# Fitting a helical minibinder to a polar patch on a leucine-rich repeat domain

A site made of charged side chains, amides and exposed backbone is awkward to bind, because water already satisfies those groups and a binder has to replace it with well-placed partners. That was the problem on this leucine-rich repeat domain-containing protein from a Gemmatimonadota bacterium. Every structure and every effect on binding described here was computed, and none was measured.

Target sequence: MLEVFYGATDGEKWNDNTNWLTDEPLGDWYGVSTDAQGNVLALDLGDNALTGSIPAELGNLESLSSLLLHGNSGLTGPLPNDLTGTPLHTFHWYDTGLCAPTDAAFQAWLDSIRDEQGAGDCS

Starting binder: SRRITRKEVLDVGKKVIEAAEKGRSLTGVKARVDALIANKKKTSQIRSLLYATRRAVRVYKRARALGDEEKAKQAIEYLKEDIEKFKKMPPQ

This is the structural model for those sequences.
């Protein structure tokens, strides 16, 4: 599923994509942190020239506690509702073209995030 | 535009707490927080506290609308905690 994220955000053109799509452990991929079982805990990809949109498959990262996407001005479109399945504590997405869906469930999930720094709601 | 100062972000955070504890409207102070966030000339420390302040306003208002007084109180307590952490950080 990180492979889907890589493709959806044009990973070949990131500023730093070290070890992505290789057979190196996931925790050695640029910006990726895992627990001892290899569950993805964090994606730290701020200011990295990501473009495109956030795929719904990102919501399958059931242990994701930190998602840093800030400063990727080429990211566009609505955040997928599937993100409400993630246990985020930290979510930085300011300075992007992304927007938060305005439905009650998504907004309640967004409010549950202790350290949230975002671009704004979809119109 | 000029750089946002530490005093400015601390002042608006205090105003949010004061308004919430006195049962006053947060509309004006929210508008001020949003304006400060829009100003690009700020340090990462100041940005983080501004967003924490905006989160506190959002969570507080939603909790009050739902009758959840414990969550409303918690939102303000988290902001107080964030302010104290900010005060202990060396200026950037």
């Amino acid at each position: 599923m990180l492979e889907v994220f890589y493709g959806a955000t044009d990973g070949e053109k990131w500023n730093d994509n070290t070890n992505w799509l290789t057979d190196e452990p996931l925790g050695d991929w640029y910006g990726v942190s895992t627990d001892a079982q290899g569950n993805v805990l964090a994606l730290d990809l701020g200011d990295n020239a990501l473009t495109g949109s956030i795929p719904a498959e990102l919501g399958n990262l059931e242990s994701l506690s930190s998602l840093l996407l800030h400063g990727n001005s080429g990211l566009t479109g609505p955040l997928p509702n599937d993100l409400t399945g993630t246990p985020l504590h930290t979510f930085h997405w300011y300075d992007t073209g992304l927007c938060a869906p305005t439905d009650a469930a998504f907004q309640a999930w967004l409010d549950s995030i202790r350290d949230e720094q975002g671009a704004g709601d979809c119109s | 535009s000029r750089r946002i100062t530490r005093k400015e972000v601390l002042d608006v955070g205090k105003k949010v707490i004061e308004a919430a504890e006195k049962g006053r409207s947060l509309t004006g102070v929210k508008a001020r927080v949003d304006a400060l966030i829009a100003n690009k000339k700020k340090t990462s420390q100041i940005r983080s506290l501004l967003y924490a302040t905006r989160r506190a306003v959002r969570v507080y208002k939603r909790a009050r609308a739902l009758g959840d007084e414990e969550k409303a109180k918690q939102a303000i307590e988290y902001l107080k905690e964030d302010i104290e952490k900010f005060k202990k950080m060396p200026p950037q």

The binder had 92 residues, so any higher residue number below belongs to the target. Its third helix ran across the site. Arg47, Ser48, Tyr51 and Arg54 met the target's Tyr94, Gln117 and Gly118, while Arg55, Arg58, Val59 and Arg62 gathered around Asp111 and its neighbors. From the fourth helix, Tyr78, Glu81 and Asp82 engaged the target's loop residue Arg114. Each mutant was made from the best design so far and compared with it.

## Arg62Tyr/Tyr78Met

Arg62 lay against the target's Asp111 in a salt bridge, and Tyr78 rested on Arg114, hydrogen-bonding to it through its own backbone. The mutant came out far behind in the prediction, with no reliable binding mode. Tyrosine cannot replace arginine's charge, which may have mattered, although the methionine could have contributed too.

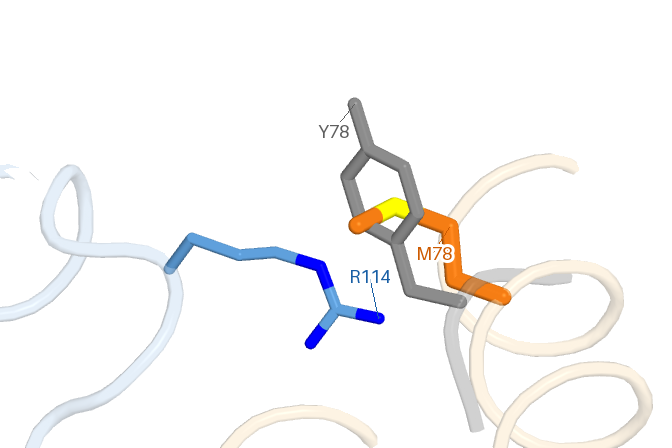
Tyr78Met beside the target's Arg114, with the old side chain in gray, the new one in orange and target residues in blue. These views use one predicted model apiece and draw its polar contacts as dashes; the text follows the consensus of the predictions, so the two can differ.

## Arg47Tyr/Glu81Gln/Asp82Thr

Arg47 leaned on the target's Tyr94 and hydrogen-bonded to it, while Glu81 and Asp82 formed salt bridges with Arg114. This combination fell far behind and could not be placed with confidence. Neutralizing both acids plausibly left Arg114 without a countercharge, but that effect was not separated from the change at 47.

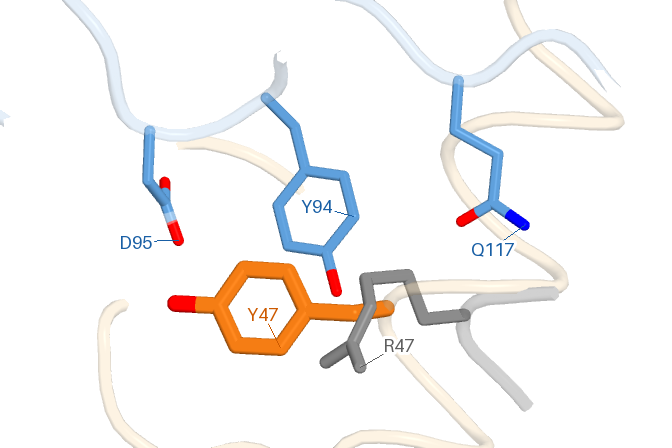
Arg47Tyr with the target's Tyr94, Asp95 and Gln117.

## Arg55Glu/Arg62Asn

Arg55 hydrogen-bonded to the backbone of the target's Asp111 and Ile113 and lay along Arg114 despite their like charges. Arg62 paired with Asp111. The prediction put the mutant far behind, its position uncertain. Glutamate might seem a better neighbor for Arg114, but it cannot donate hydrogen bonds to backbone carbonyls, and asparagine gave up the charge facing Asp111.

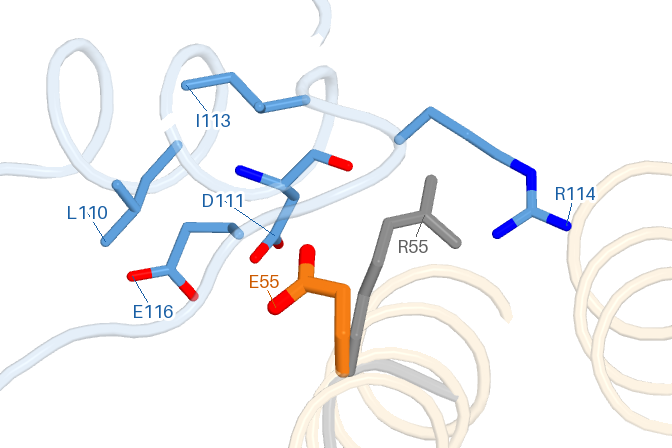
Arg55Glu, laid onto the earlier design's pose, with the target's Leu110, Asp111, Ile113, Arg114 and Glu116.

## Arg55Asp/Val59Ile/Arg62Gln

All three original residues touched the target's Asp111: Arg55 at its backbone, Val59 by packing and Arg62 through a salt bridge. Again the result was far behind, with no dependable complex. Isoleucine is a modest change from valine, so the likelier trouble was removing two positive charges and adding an acid near a target carboxylate.

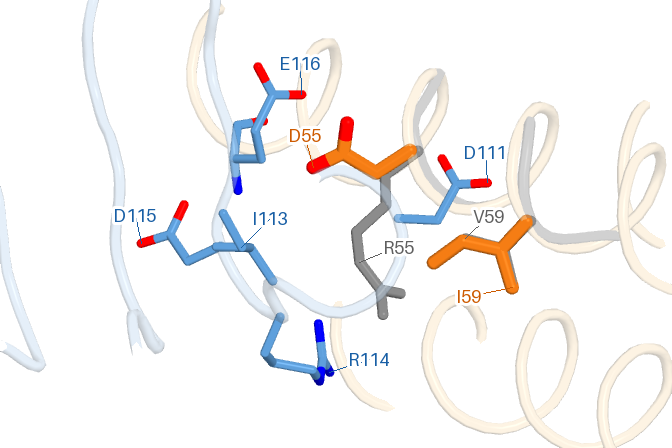
Arg55Asp and Val59Ile, laid onto the earlier design's pose, with the target's Asp111, Ile113, Arg114, Asp115 and Glu116.

## Arg58Tyr/Glu81Phe

Arg58 bridged the target's Asp111 and Glu116, and Glu81 paired with Arg114. With aromatic rings in both places, the binder came out far behind and found no convincing orientation. Rings offer surface for packing, but here they probably could not make up for the lost ion pairs.

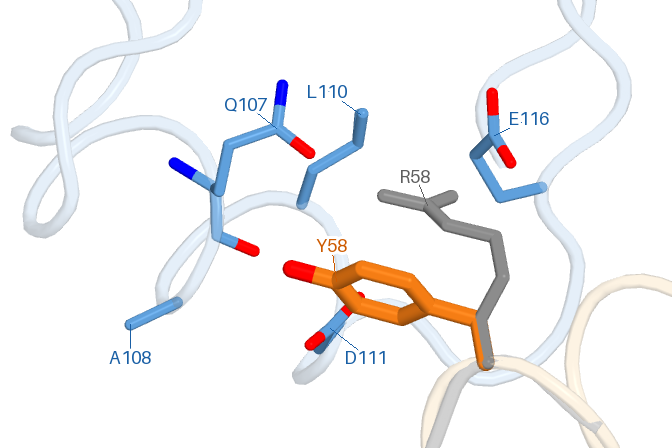
Arg58Tyr, laid onto the earlier design's pose, with the target's Gln107, Ala108, Leu110, Asp111 and Glu116.

## Ser48Phe/Tyr78His

Ser48 hydrogen-bonded to the target's Gln117, and Tyr78 lay against Arg114. This mutant came out behind in the prediction. His78 kept the packing and the backbone hydrogen bond, but Phe48 only grazed Gln117, and the binder's Lys85 now sat close to the like-charged Arg114. Either the missing serine hydroxyl or that repulsion could have accounted for the setback.

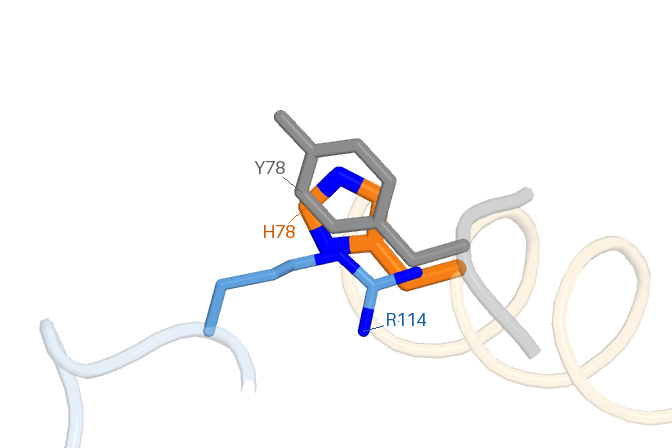
Tyr78His next to the target's Arg114.

## Gly23Asn/Arg24Glu/Tyr78Asp

Gly23 and Arg24 sat in a binder loop with no lasting hold on the target, while Tyr78 met Arg114 through packing and its backbone. The mutant came out ahead and became the best design so far. Asp78 preserved both interactions and added a salt bridge to Arg114, whereas the new loop residues stayed off the interface. The added ion pair was the most direct explanation, though the loop mutations, also carried forward, may have helped.

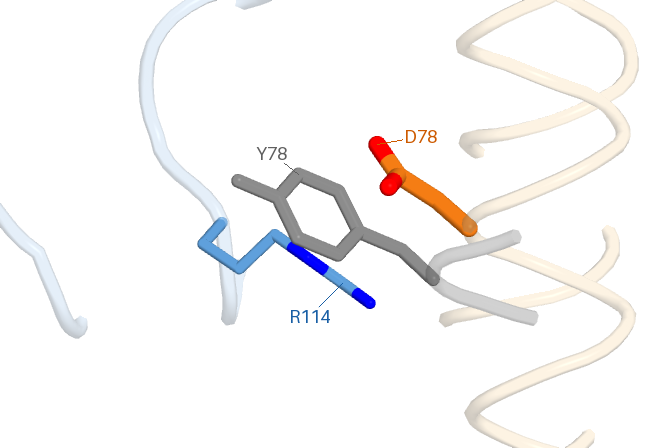
Tyr78Asp and the target's Arg114.

## Ala52Ser/Asp78Lys

Ala52, in the third helix, made no regular contact with the target, and Asp78 now held its salt bridge to Arg114. The prediction left this pair far behind, without a trustworthy pose. Lysine presumably turned attraction to Arg114 into repulsion, although an effect of the serine could not be excluded.

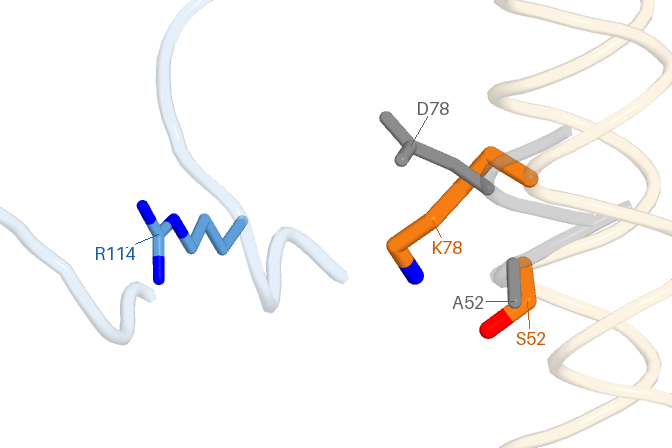
Asp78Lys and Ala52Ser with the target's Arg114.

## Lys42Ile/Asp78Leu/Asp82Leu

Lys42 was a loop residue with no persistent target partner, while Asp78 and Asp82 both paired with Arg114. The mutant finished far behind, and its docking was unresolved. Leucine resembles aspartate in shape but has no charge, so the result suggested that nonpolar bulk was a poor substitute for the acids around this arginine.

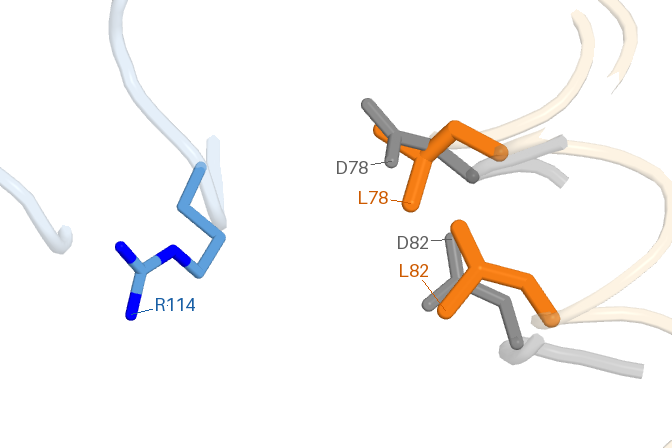
Asp78Leu and Asp82Leu around the target's Arg114.

## Ala31Glu/Thr53Ala

Neither Ala31, in the second helix, nor Thr53, in the third, consistently touched the target. Together the mutations came out ahead in the prediction, and both were kept in the new best design so far. The new side chains also stayed clear of the target, but Glu81 regained a salt bridge with Arg114 that had lapsed in the parent design. Alanine favors helices more than threonine does, so a subtle change in the scaffold may have positioned the interface better.

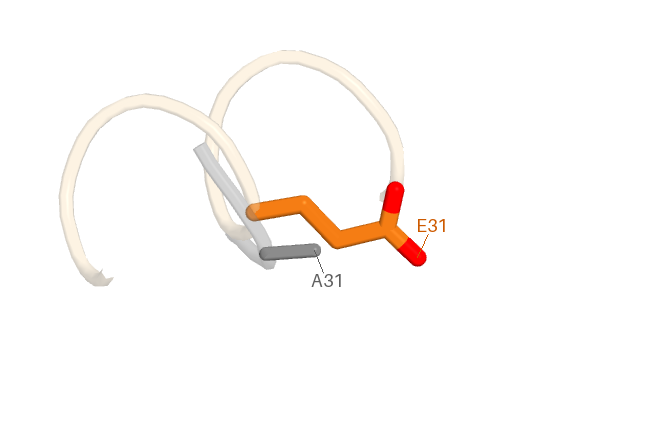
Ala31Glu, with no target residue close enough to be drawn.

## Tyr51Asn/Asp78Leu/Asp82Leu

Tyr51 rested against the target's Gln117 and hydrogen-bonded to the backbone of Gly118, while the two aspartates held Arg114. This mutant landed far behind, with no credible placement. Asparagine probably lacked tyrosine's reach, but the same leucine pair had already appeared in a mutant that fared as badly, so little could be learned about position 51.

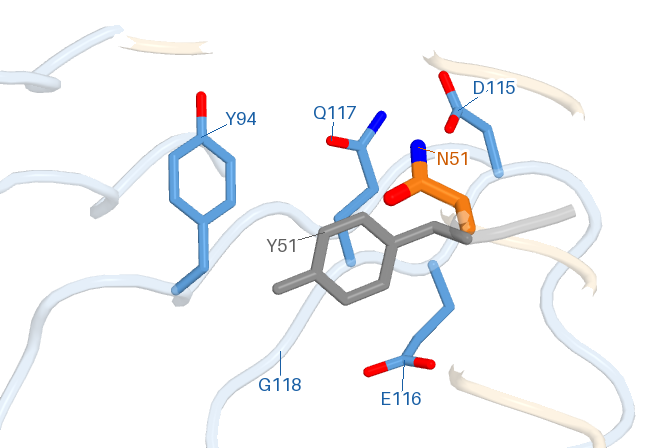
Tyr51Asn with the target's Tyr94, Asp115, Glu116, Gln117 and Gly118.

## Val59Tyr/Asp78Trp

Val59 sat against the target's Asp111, and Asp78 contributed packing, a backbone hydrogen bond and a salt bridge at Arg114. The bulkier mutant came out behind. Tyr59 still touched Asp111, and Trp78 kept everything except the salt bridge, but Arg55 no longer lay along Arg114. Both rings could evidently be accommodated, and the likely cost was the lost charge pairing and that disturbed packing.

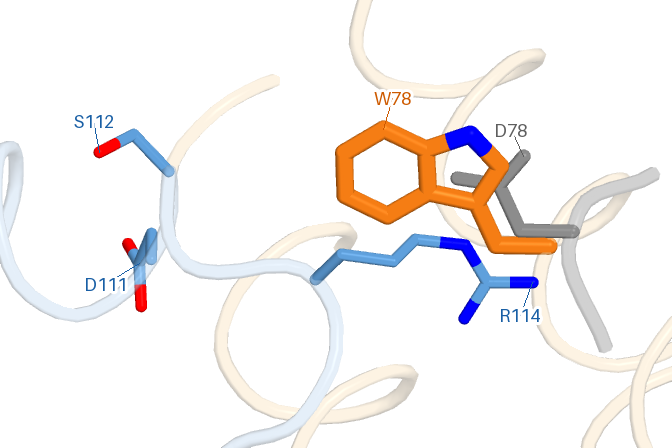
Asp78Trp with the target's Asp111, Ser112 and Arg114.

## Tyr51Ile/Lys73Arg

Tyr51 contacted the target's Gln117 and the Gly118 backbone, whereas Lys73, in the fourth helix, had no stable partner on the target. The prediction placed the mutant far behind and gave it no clear binding mode. Since the change at 73 was conservative and outside the interface, suspicion fell on isoleucine, which has neither tyrosine's flat ring nor its hydroxyl.

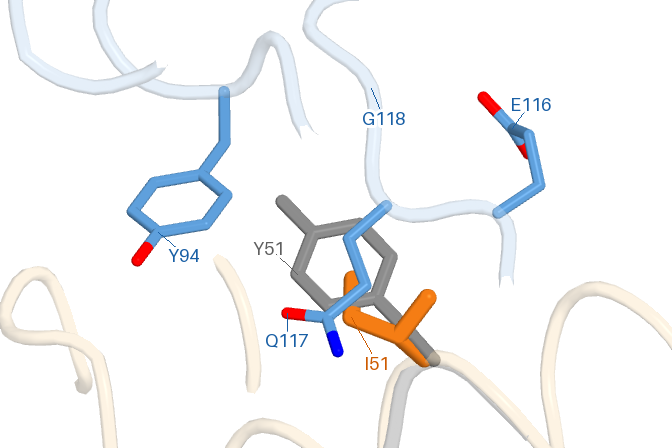
Tyr51Ile, laid onto the earlier design's pose, with the target's Tyr94, Glu116, Gln117 and Gly118.

## Ala19Leu/Leu66Ala

Ala19 in the first helix and Leu66 in the third both lacked sustained contact with the target. This exchange came out ahead, and the mutant took over as the best design so far. Neither new residue engaged the target, so the contacts did not explain the gain. Altered packing within the binder was one possibility.

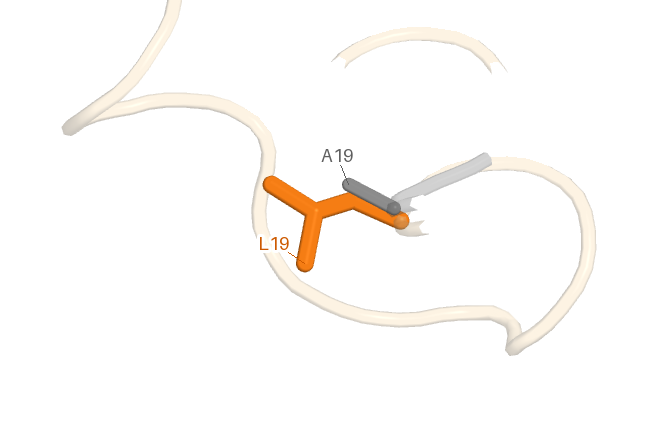
Ala19Leu, with no target residue near enough to be shown.

## Lys40Leu/Val59Ala

Lys40 lay in a loop outside the interface, and Val59 pressed against the target's Asp111. The mutant dropped far behind in the prediction and had no well-defined pose. Alanine may have been too small to keep a contact that both valine and tyrosine had made, but the new leucine could also have unsettled the loop.

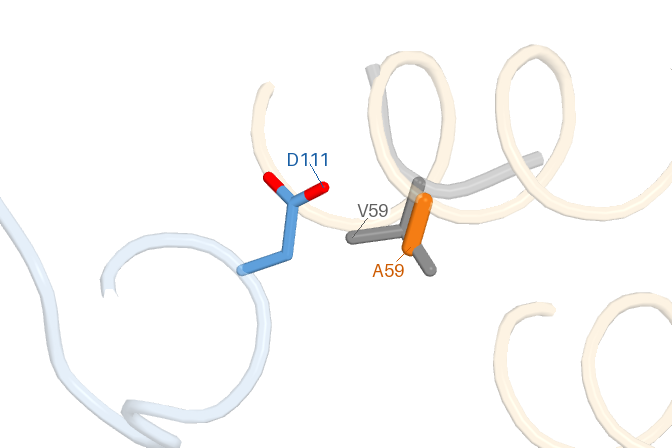
Val59Ala beside the target's Asp111.

## Arg62Tyr/Asp78Gly

By now Arg62 hydrogen-bonded to the target's Gln107 as well as pairing with Asp111, and Asp78 still held Arg114. Replacing both left the binder far behind, with no secure position on the target. The likely cause was the loss of salt bridges from both interface helices, perhaps compounded by glycine's tendency to weaken a helix.

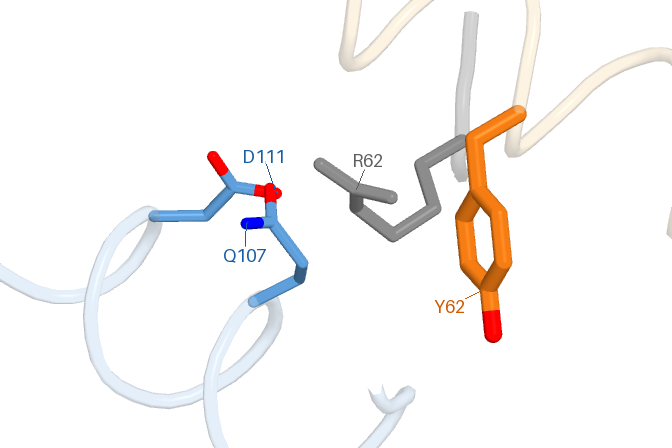
Arg62Tyr with the target's Gln107 and Asp111.

## Arg47Phe/Tyr51Thr/Arg58Asn

Arg47 engaged the target's Tyr94, Tyr51 touched Tyr94, Gln117 and Gly118, and Arg58 spanned Asp111 and Glu116. The triple mutant came out far behind, and no arrangement was predicted with confidence. Phenylalanine lacks a donor, threonine is short and asparagine is neutral, so the damage was probably spread along the third helix.

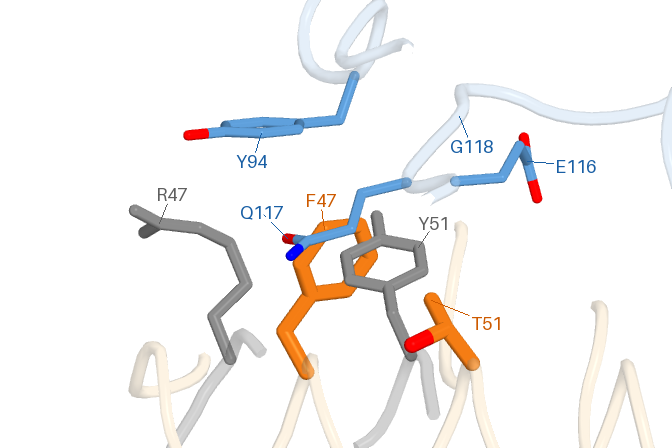
Tyr51Thr and Arg47Phe with the target's Tyr94, Glu116, Gln117 and Gly118.

## Tyr51Phe/Arg62Glu

Tyr51 combined packing with a hydrogen bond to the target's Gly118 backbone, and Arg62 met Gln107 and Asp111. The outcome was far behind the best design so far, with the complex left uncertain. Phenylalanine removed only a hydroxyl, but glutamate put a negative charge opposite Asp111. That reversal could have sufficed, so the hydroxyl's own worth remained unknown.

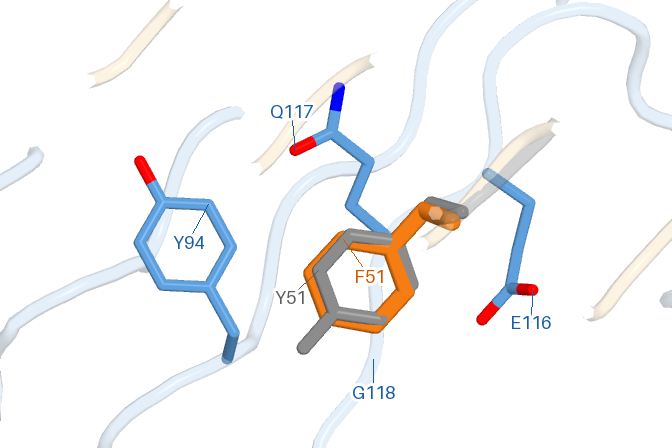
Tyr51Phe with the target's Tyr94, Glu116, Gln117 and Gly118.

## Arg47Tyr/Arg58Gly

Arg47 lay on the target's Tyr94 with a hydrogen bond, and Arg58 paired with Asp111 and Glu116. This mutant came out far behind in the prediction. Tyr47 had no lasting contact, Gly58 merely brushed Asp111, and the hydrogen bonds from Ser48 to Gln117 and from Tyr51 to Gly118 disappeared. The binder's Thr43 now touched Tyr94 and hydrogen-bonded to Asp95, while Lys85 approached the like-charged Arg114. Without the two arginines, the binder seemed to have slipped into a poorer fit.

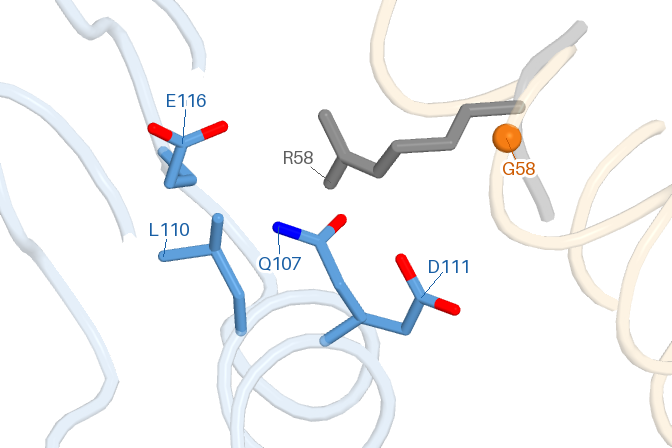
Arg58Gly with the target's Gln107, Leu110, Asp111 and Glu116.

## The resulting design

The best design overall was the one completed by Ala19Leu/Leu66Ala, which also carried Gly23Asn/Arg24Glu/Tyr78Asp and Ala31Glu/Thr53Ala. It came out far ahead of the starting binder, with a confidently predicted interface. Of its mutated residues, only Asp78 was in steady contact with the target.

Final binder: SRRITRKEVLDVGKKVIELAEKNESLTGVKERVDALIANKKKTSQIRSLLYAARRAVRVYKRARAAGDEEKAKQAIEDLKEDIEKFKKMPPQ

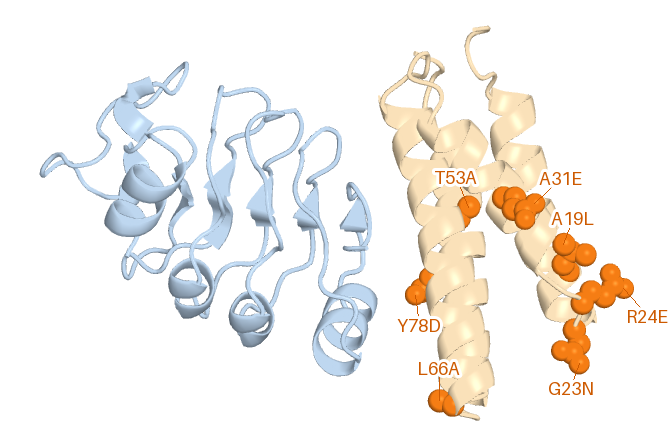
The whole final complex, with the target in pale blue, the binder in pale orange and the side chains that differ from the start as orange spheres.

## What this target wants from a binder

The predictions favored opposite charges on the two interface helices. On the third, they favored arginines at 58 and 62 facing the target's Asp111, with Arg58 also reaching Glu116 and Arg62 reaching Gln107. Arg55 supplied hydrogen bonds to the Asp111 and Ile113 backbone, and Arg54, which was never varied, ended up contacting Glu116 and Gly118. On the fourth helix, they favored acids at 78, 81 and 82 around the target's Arg114.

The rest of the modelled interface depended on reach and fit: Arg47 against Tyr94, a small hydrogen-bonding Ser48 at Gln117, Tyr51 lying across Tyr94 and Gln117 while bonding to Gly118, and Val59 against Asp111. Because mutations always came in groups, these preferences are inferences, and no position was tested alone.

The predictions disfavored neutralizing or reversing the charges that face Asp111 and Arg114, trading polar contacts for hydrophobic bulk, and replacing Tyr51. They favored keeping that network intact and completing the acidic surroundings of Arg114, with further gains possible from scaffold positions that do not touch the target.